# Designing a nanobody against a NifU family protein: a review of the interface

The target is a NifU family protein, shown here as what may be a single domain of it. Proteins of this family are associated with the assembly of iron-sulfur clusters. The binder is a nanobody, and residues in both chains are numbered sequentially along the sequences below.

Target sequence: MDEVSVAAAVEELRRPLRADGADLVLVRADPRTALVELRLELDGVGCAECILPPERLAEVVADVLRRGIPQEFELVLHDPRIPPA

Starting nanobody: QVQLQESGGGLVQAGGSLRLSCAASGQTSSINSMGWFRQAPGKEREFVALIFLRSGTTYYADSVQGRFTISRDNAETTVYLQMNSLKPEDTAVYYCAARLPITLNNGGGFAYWGQGTQVTVSS

The site combines a β-strand surface with a neighboring helix. Glu74, Leu75, Val76, Leu77 and His78 of the target lie along one strand, with Ala34, Leu35 and Glu37 on another. The helix contributes Pro54, Glu55, Ala58, Glu59 and Ala62, and loop residues such as Thr33, Glu72 and Ile82 complete the surface. It is therefore part greasy, part acidic.

In the starting model, the nanobody's third loop (CDR3) does much of the work. Pro101, Thr103 and Asn105 form backbone-to-backbone hydrogen bonds with Leu75 and Leu77 of the target, Ile102 and Leu104 reach the helix, and Arg99 forms a salt bridge with Glu74. CDR1 and CDR2 cover the acidic end. All structures and binding outcomes described here are calculated; none has been measured.

The reference is the best design so far, and each variant carries one mutation relative to it. At the outset, the reference is the starting nanobody.

## The second loop over Ala34 and Glu72

Tyr59Arg, in CDR2, is predicted to be neutral for binding, and the reference is unchanged. Tyr59 of the binder lies against Arg32 and Ala34 of the target. The arginine that replaces it has only slight contact with Pro31 and Arg32. Placing a positive charge near the target's own Arg32 offers no obvious benefit, but the modest role of this position probably limits the cost.

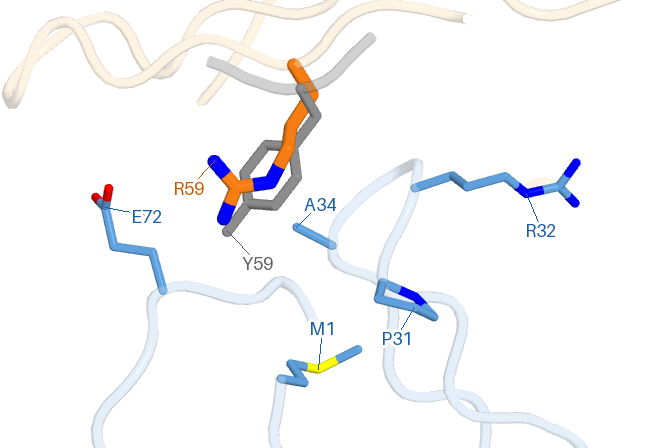
Close-up of Tyr59Arg, with the old side chain gray, the new one orange and target residues including Pro31, Arg32 and Ala34 blue. Throughout, dashed lines are the polar contacts of just the one model drawn; only those that persist from model to model count as bonds in the text.

Binding to the target is examined next for the Phe52Val variant, and the predicted result is a large loss relative to the reference, which stays in place. Phe52, also in CDR2, rests against Ala34, Glu72, Phe73 and Glu74 of the target. With valine, the model no longer places the complex with confidence, so there are no new contacts to interpret. A plausible reason is that valine is too small to cover the same surface.

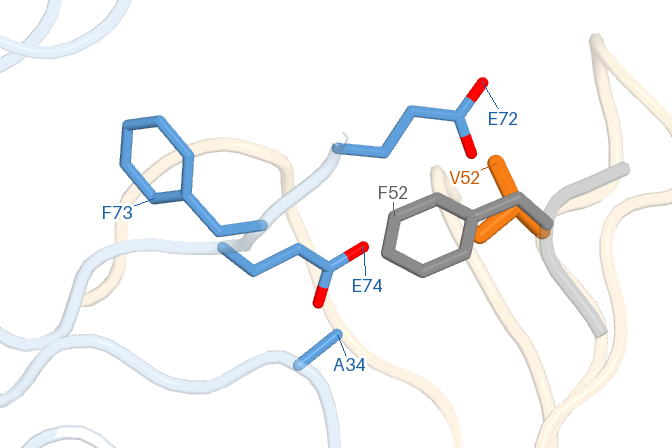
Close-up of Phe52Val, with target residues Ala34, Glu72, Phe73 and Glu74.

For Phe52Trp, the predicted change in binding is a large decrease, so phenylalanine remains in the reference. This mutation goes the other way in size, replacing the same aromatic side chain with a bulkier one. Again the modelled complex is not reliable enough to show what the new residue touches. Tryptophan may simply be too large for the space beside Ala34 and Glu74.

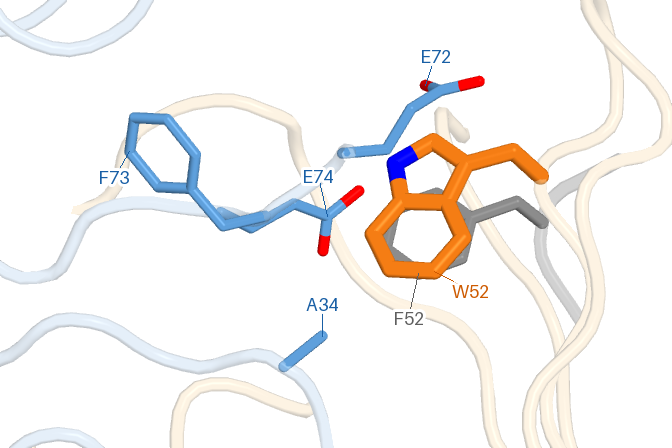
Close-up of Phe52Trp, with target residues Ala34, Glu72, Phe73 and Glu74.

## The first loop at Glu74

Carrying Ser33Asn, the complex with the target is predicted to be far less stable than the reference, and the mutation is not kept. Ser33 sits in CDR1, where both its backbone and its side chain hydrogen-bond to Glu74 of the target. Asparagine can also form hydrogen bonds, yet the variant yields no trustworthy interface. Since polarity is retained, the larger side chain is the likelier problem, though the model cannot show this directly.

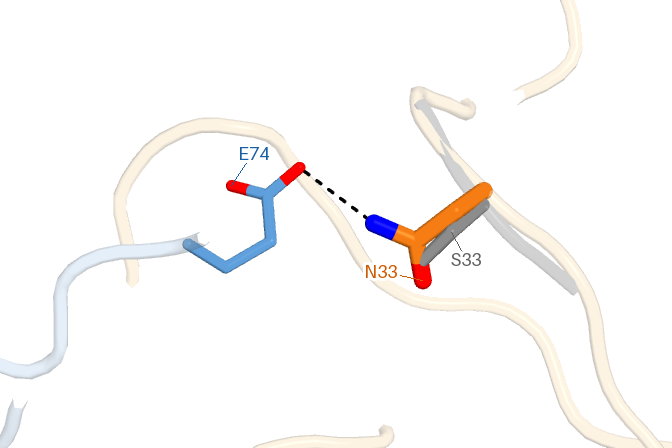
Close-up of Ser33Asn, with target residue Glu74.

## The third loop along the strand and helix

Leu100Trp, in CDR3, is predicted to be a much weaker binder of the target than the reference, which is retained. Leu100 makes only marginal contact with Glu74 of the target, and so does the tryptophan. The listed contacts therefore do not explain the size of the loss. One possibility is that the added bulk disturbs the binder's own loop.

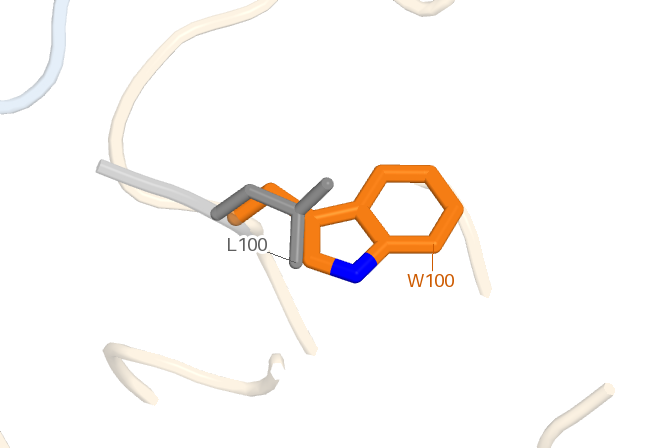
Close-up of Leu100Trp, where no target residue is close enough to be drawn.

With Asn106Val, the binder is predicted to show a gain in affinity over the reference. The mutation is carried forward, and the reference now contains Val106. This CDR3 residue grazes Val76 and His78 of the target both before and after the change, so the contacts themselves say little. Valine's nonpolar character may suit the neighborhood of Val76 better than asparagine's polar amide.

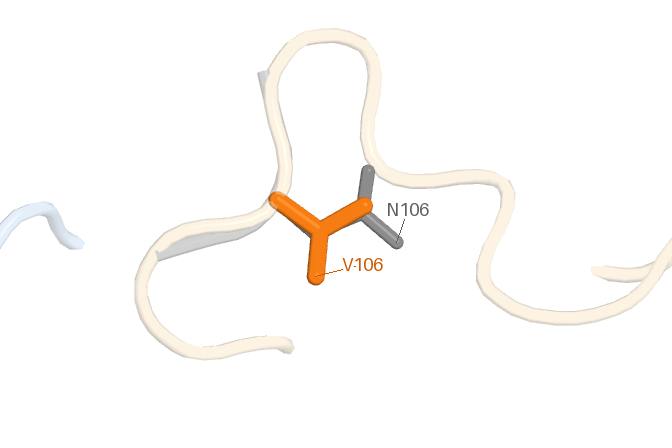
Close-up of Asn106Val, where no target residue is close enough to be drawn.

Leu104Phe is predicted to be neutral for binding, and Leu104 stays in the reference. Leu104 is a greasy CDR3 residue set against Pro54, Glu55, Leu77 and Ile82 of the target. Phenylalanine keeps all of these contacts and adds Ala58. Elsewhere, Ile102 gains contact with Leu75 and the backbone of Gly108 gains a hydrogen bond to Glu37, while Asn105 loses its packing against His78 and Ile82. These gains and losses plausibly offset one another.

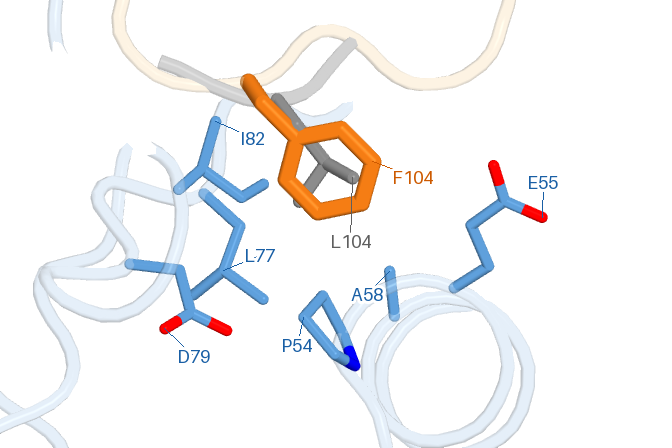
Close-up of Leu104Phe, with target residues including Pro54, Glu55, Ala58, Leu77 and Ile82.

For the Ile102Tyr variant, the predicted result is a loss in binding relative to the reference, which does not change. Ile102 of the binder nestles against Ala58, Glu59 and Ala62 on the target's helix. Tyrosine holds those contacts and reaches Leu75 as well, and Leu104 gains contact with Ala58. More contact does not mean better predicted binding here, perhaps because tyrosine brings a polar hydroxyl to a largely nonpolar patch.

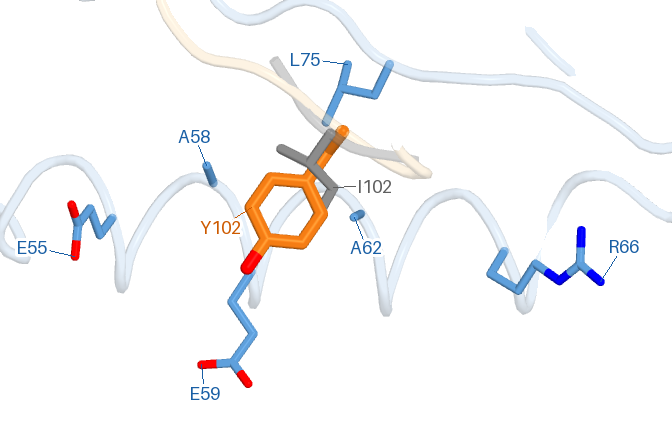
Close-up of Ile102Tyr, with target residues including Ala58, Glu59, Ala62 and Leu75.

## The second loop, revisited beside Glu72

For Phe52Met, the predicted change in binding is an increase. The mutation is carried forward, so the reference now has Met52 alongside Val106. Phenylalanine touches Ala34, Glu72, Phe73 and Glu74 of the target, whereas methionine is modelled against Glu72 and Glu74 only. The contact list alone would not suggest a gain. Methionine is long, nonpolar and flexible, which may let it fit this surface with less strain than a rigid ring.

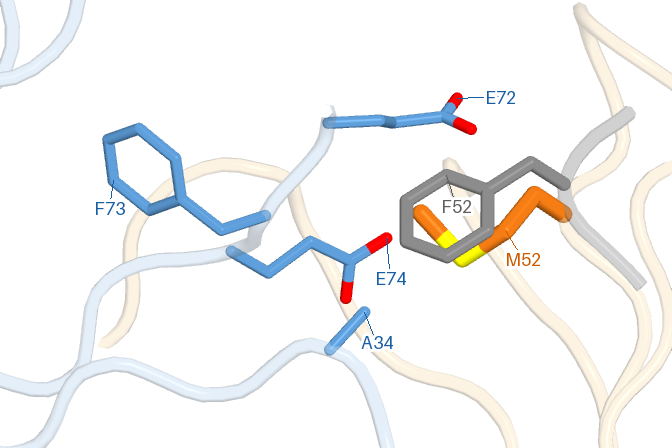
Close-up of Phe52Met, with target residues Ala34, Glu72, Phe73 and Glu74.

Carrying Met52Val, the complex is predicted to be far less stable than the reference, so Met52 stays. Valine now replaces methionine rather than phenylalanine, and once more the model gives no dependable placement of the binder. The contacts that Met52 makes with Glu72 and Glu74 cannot be compared with anything reliable. As with the earlier valine variant, a side chain that is too short is the simplest explanation.

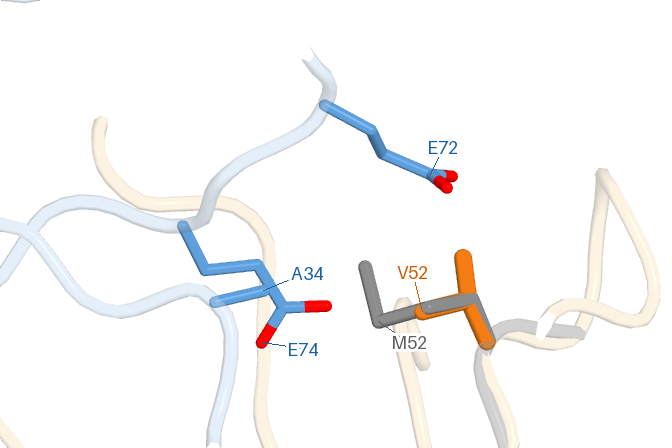
Close-up of Met52Val, laid onto the earlier design's pose, with target residues Ala34, Glu72 and Glu74.

Ser55Asn is predicted to be a weaker binder of the target than the reference, and serine is kept. Ser55, in CDR2, hydrogen-bonds to Glu72 of the target. Asparagine sits near the same glutamate but does not form that bond, and the backbone hydrogen bond from Ser33 to Glu74 also disappears. Losing polar contacts to two acidic residues is a reasonable explanation for the decline.

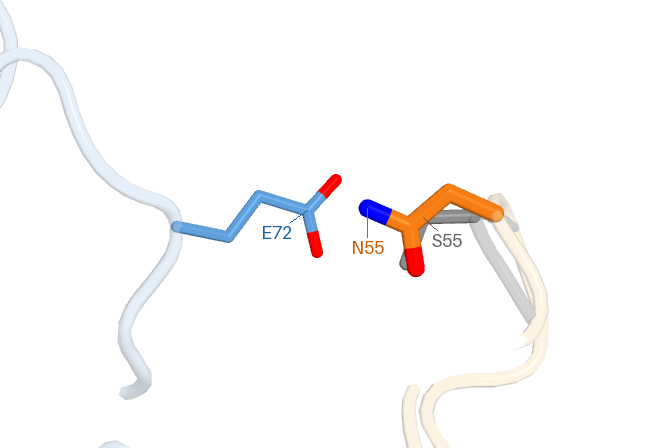
Close-up of Ser55Asn, with target residue Glu72.

## The third loop, from its tip to its base

With Leu104Tyr, the binder is predicted to show a large loss in affinity relative to the reference, which keeps Leu104. Tyrosine retains contact with Ile82 of the target and gains Ala58, but gives up Pro54, Glu55 and Leu77. Asn105 loses its packing against His78 and Ile82, and Ser33 loses its backbone hydrogen bond to Glu74. Phenylalanine, similar in size, is tolerated here in an earlier reference, so tyrosine's polar hydroxyl is the likelier culprit.

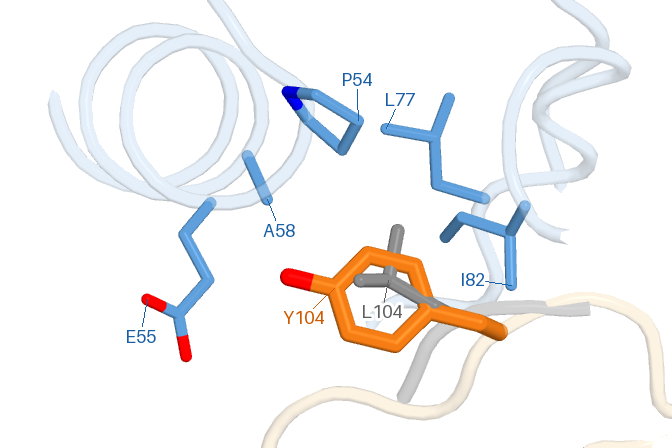
Close-up of Leu104Tyr, with target residues Pro54, Glu55, Ala58, Leu77 and Ile82.

Leu100Ala is predicted to be favorable for binding. It is carried forward, giving a reference with Ala100, Met52 and Val106. Alanine, like leucine, has only marginal contact with Glu74 of the target. Nearby, Asn32 no longer packs against Glu74, and the backbone hydrogen bond from Ser33 to Glu74 is lost. The contacts thus fail to account for the gain, though a small side chain may relieve crowding within the binder.

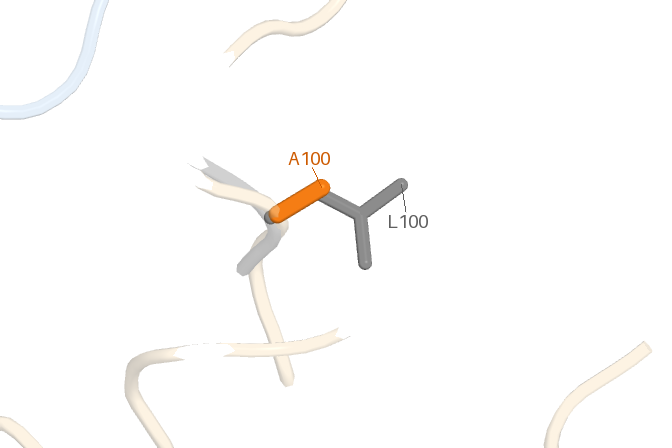
Close-up of Leu100Ala, where no target residue is close enough to be drawn.

For the Gly107Leu variant, binding is predicted to be on a par with the reference, and glycine remains. Gly107 lies at the margin of the interface, near Arg28, Glu37 and His78 of the target. Leucine stays just as peripheral to the same three residues. Its extra nonpolar surface apparently finds nothing to pack against, which fits the unchanged prediction.

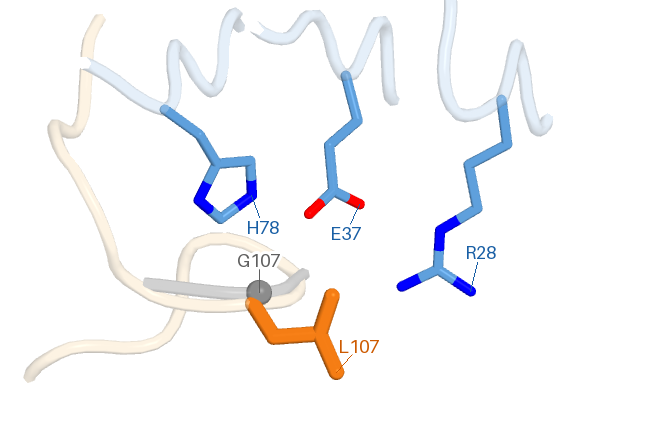
Close-up of Gly107Leu, with target residues Arg28, Glu37 and His78.

For Gly109Ile, the predicted change in binding is a large decrease, and Gly109 is retained. Glycine only brushes Val76 of the target, while isoleucine packs against Leu35. Arg99 also gains contact with Leu35, Leu104 gains Ala58, and the backbone hydrogen bond from Ser33 to Glu74 returns. Against this, Ile102 loses Glu59 and the backbone of Gly108 loses its hydrogen bond to Glu37. Isoleucine is bulky and far less flexible than glycine, so strain in the loop may outweigh the added packing.

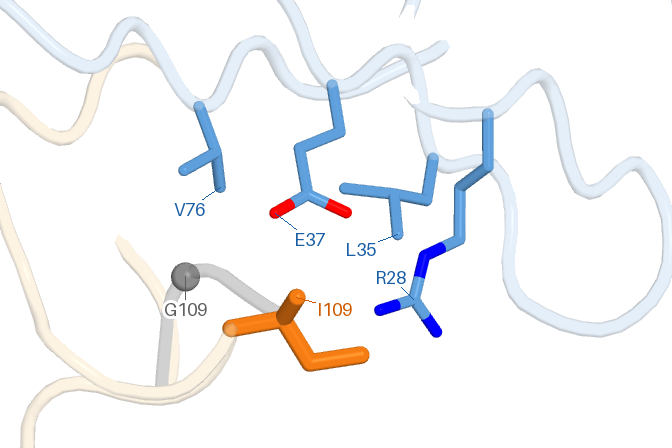
Close-up of Gly109Ile, with target residues Arg28, Leu35, Glu37 and Val76.

## The second loop at Glu72

Carrying Ser55His, the complex is predicted to be as stable as the reference, which keeps Ser55. The serine's hydrogen bond to Glu72 of the target gives way to histidine packing against the same residue. Asn32, in CDR1, gains a hydrogen bond to Glu72. That new polar contact may make up for the one lost, leaving the balance unchanged.

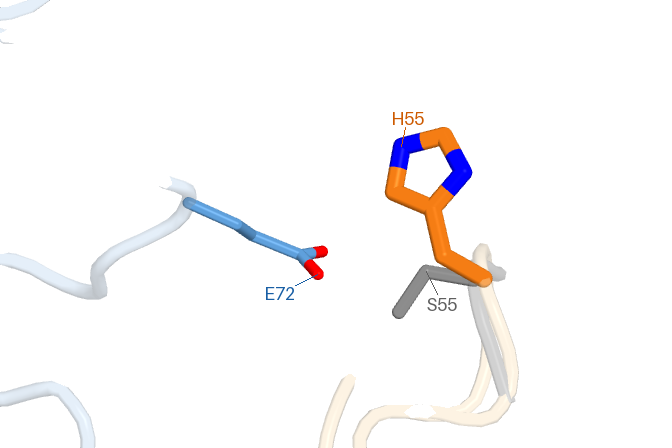
Close-up of Ser55His, with target residue Glu72.

## The resulting design

The best design overall carries Phe52Met + Leu100Ala + Asn106Val and is predicted to bind far better than the starting nanobody. Its modelled interface is confident. Arg99 keeps its salt bridge with Glu74, the CDR3 backbone still pairs with Leu75 and Leu77, and Met52 lies against Ala34, Glu72 and Glu74.

Final nanobody: QVQLQESGGGLVQAGGSLRLSCAASGQTSSINSMGWFRQAPGKEREFVALIMLRSGTTYYADSVQGRFTISRDNAETTVYLQMNSLKPEDTAVYYCAARAPITLNVGGGFAYWGQGTQVTVSS

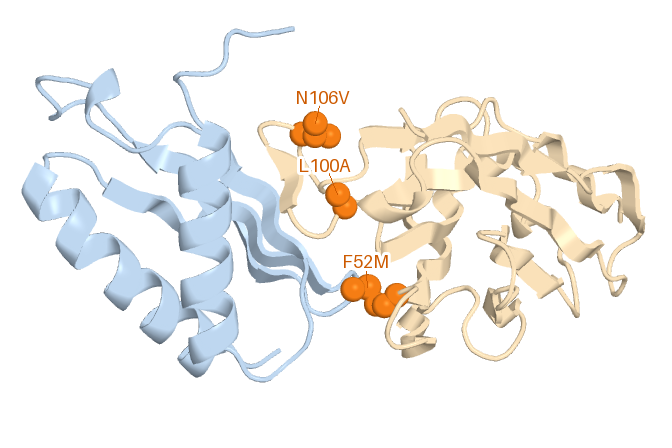
The whole final complex, with the target pale blue, the binder pale orange and the side chains that differ from the start shown as orange spheres.

## What this target wants from a binder

The predictions favor a CDR3 that runs along the target's strand, with nonpolar side chains facing the helix. At position 104, leucine and phenylalanine do equally well while tyrosine loses heavily; at 102, isoleucine is preferred to tyrosine. Both results argue against adding a hydroxyl to this greasy patch, even when it brings new contacts.

Over Glu72 and Glu74, position 52 favors a long, flexible, nonpolar residue. Methionine is predicted to beat phenylalanine, while valine fails in both settings tried and tryptophan fails in the one tested. Serine suits position 33, where asparagine is strongly disfavored. At position 55, serine and histidine are comparable and asparagine is worse, so being polar is not enough: the side chain has to engage Glu72.

Some influential positions hardly touch the target. Position 100 favors alanine over leucine and strongly disfavors tryptophan, which points to keeping it small. Valine is preferred to asparagine at 106, and glycine to isoleucine at 109, although the contacts leave the reasons uncertain. Positions 59 and 107 look more permissive, each on the evidence of a single substitution.

Arg99, Pro101, Thr103 and Asn105 supply the salt bridge and much of the hydrogen bonding to the strand. None of them is varied here, so their importance is inferred from the model alone. Keeping them is the cautious choice, as is avoiding bulk near the base of CDR3.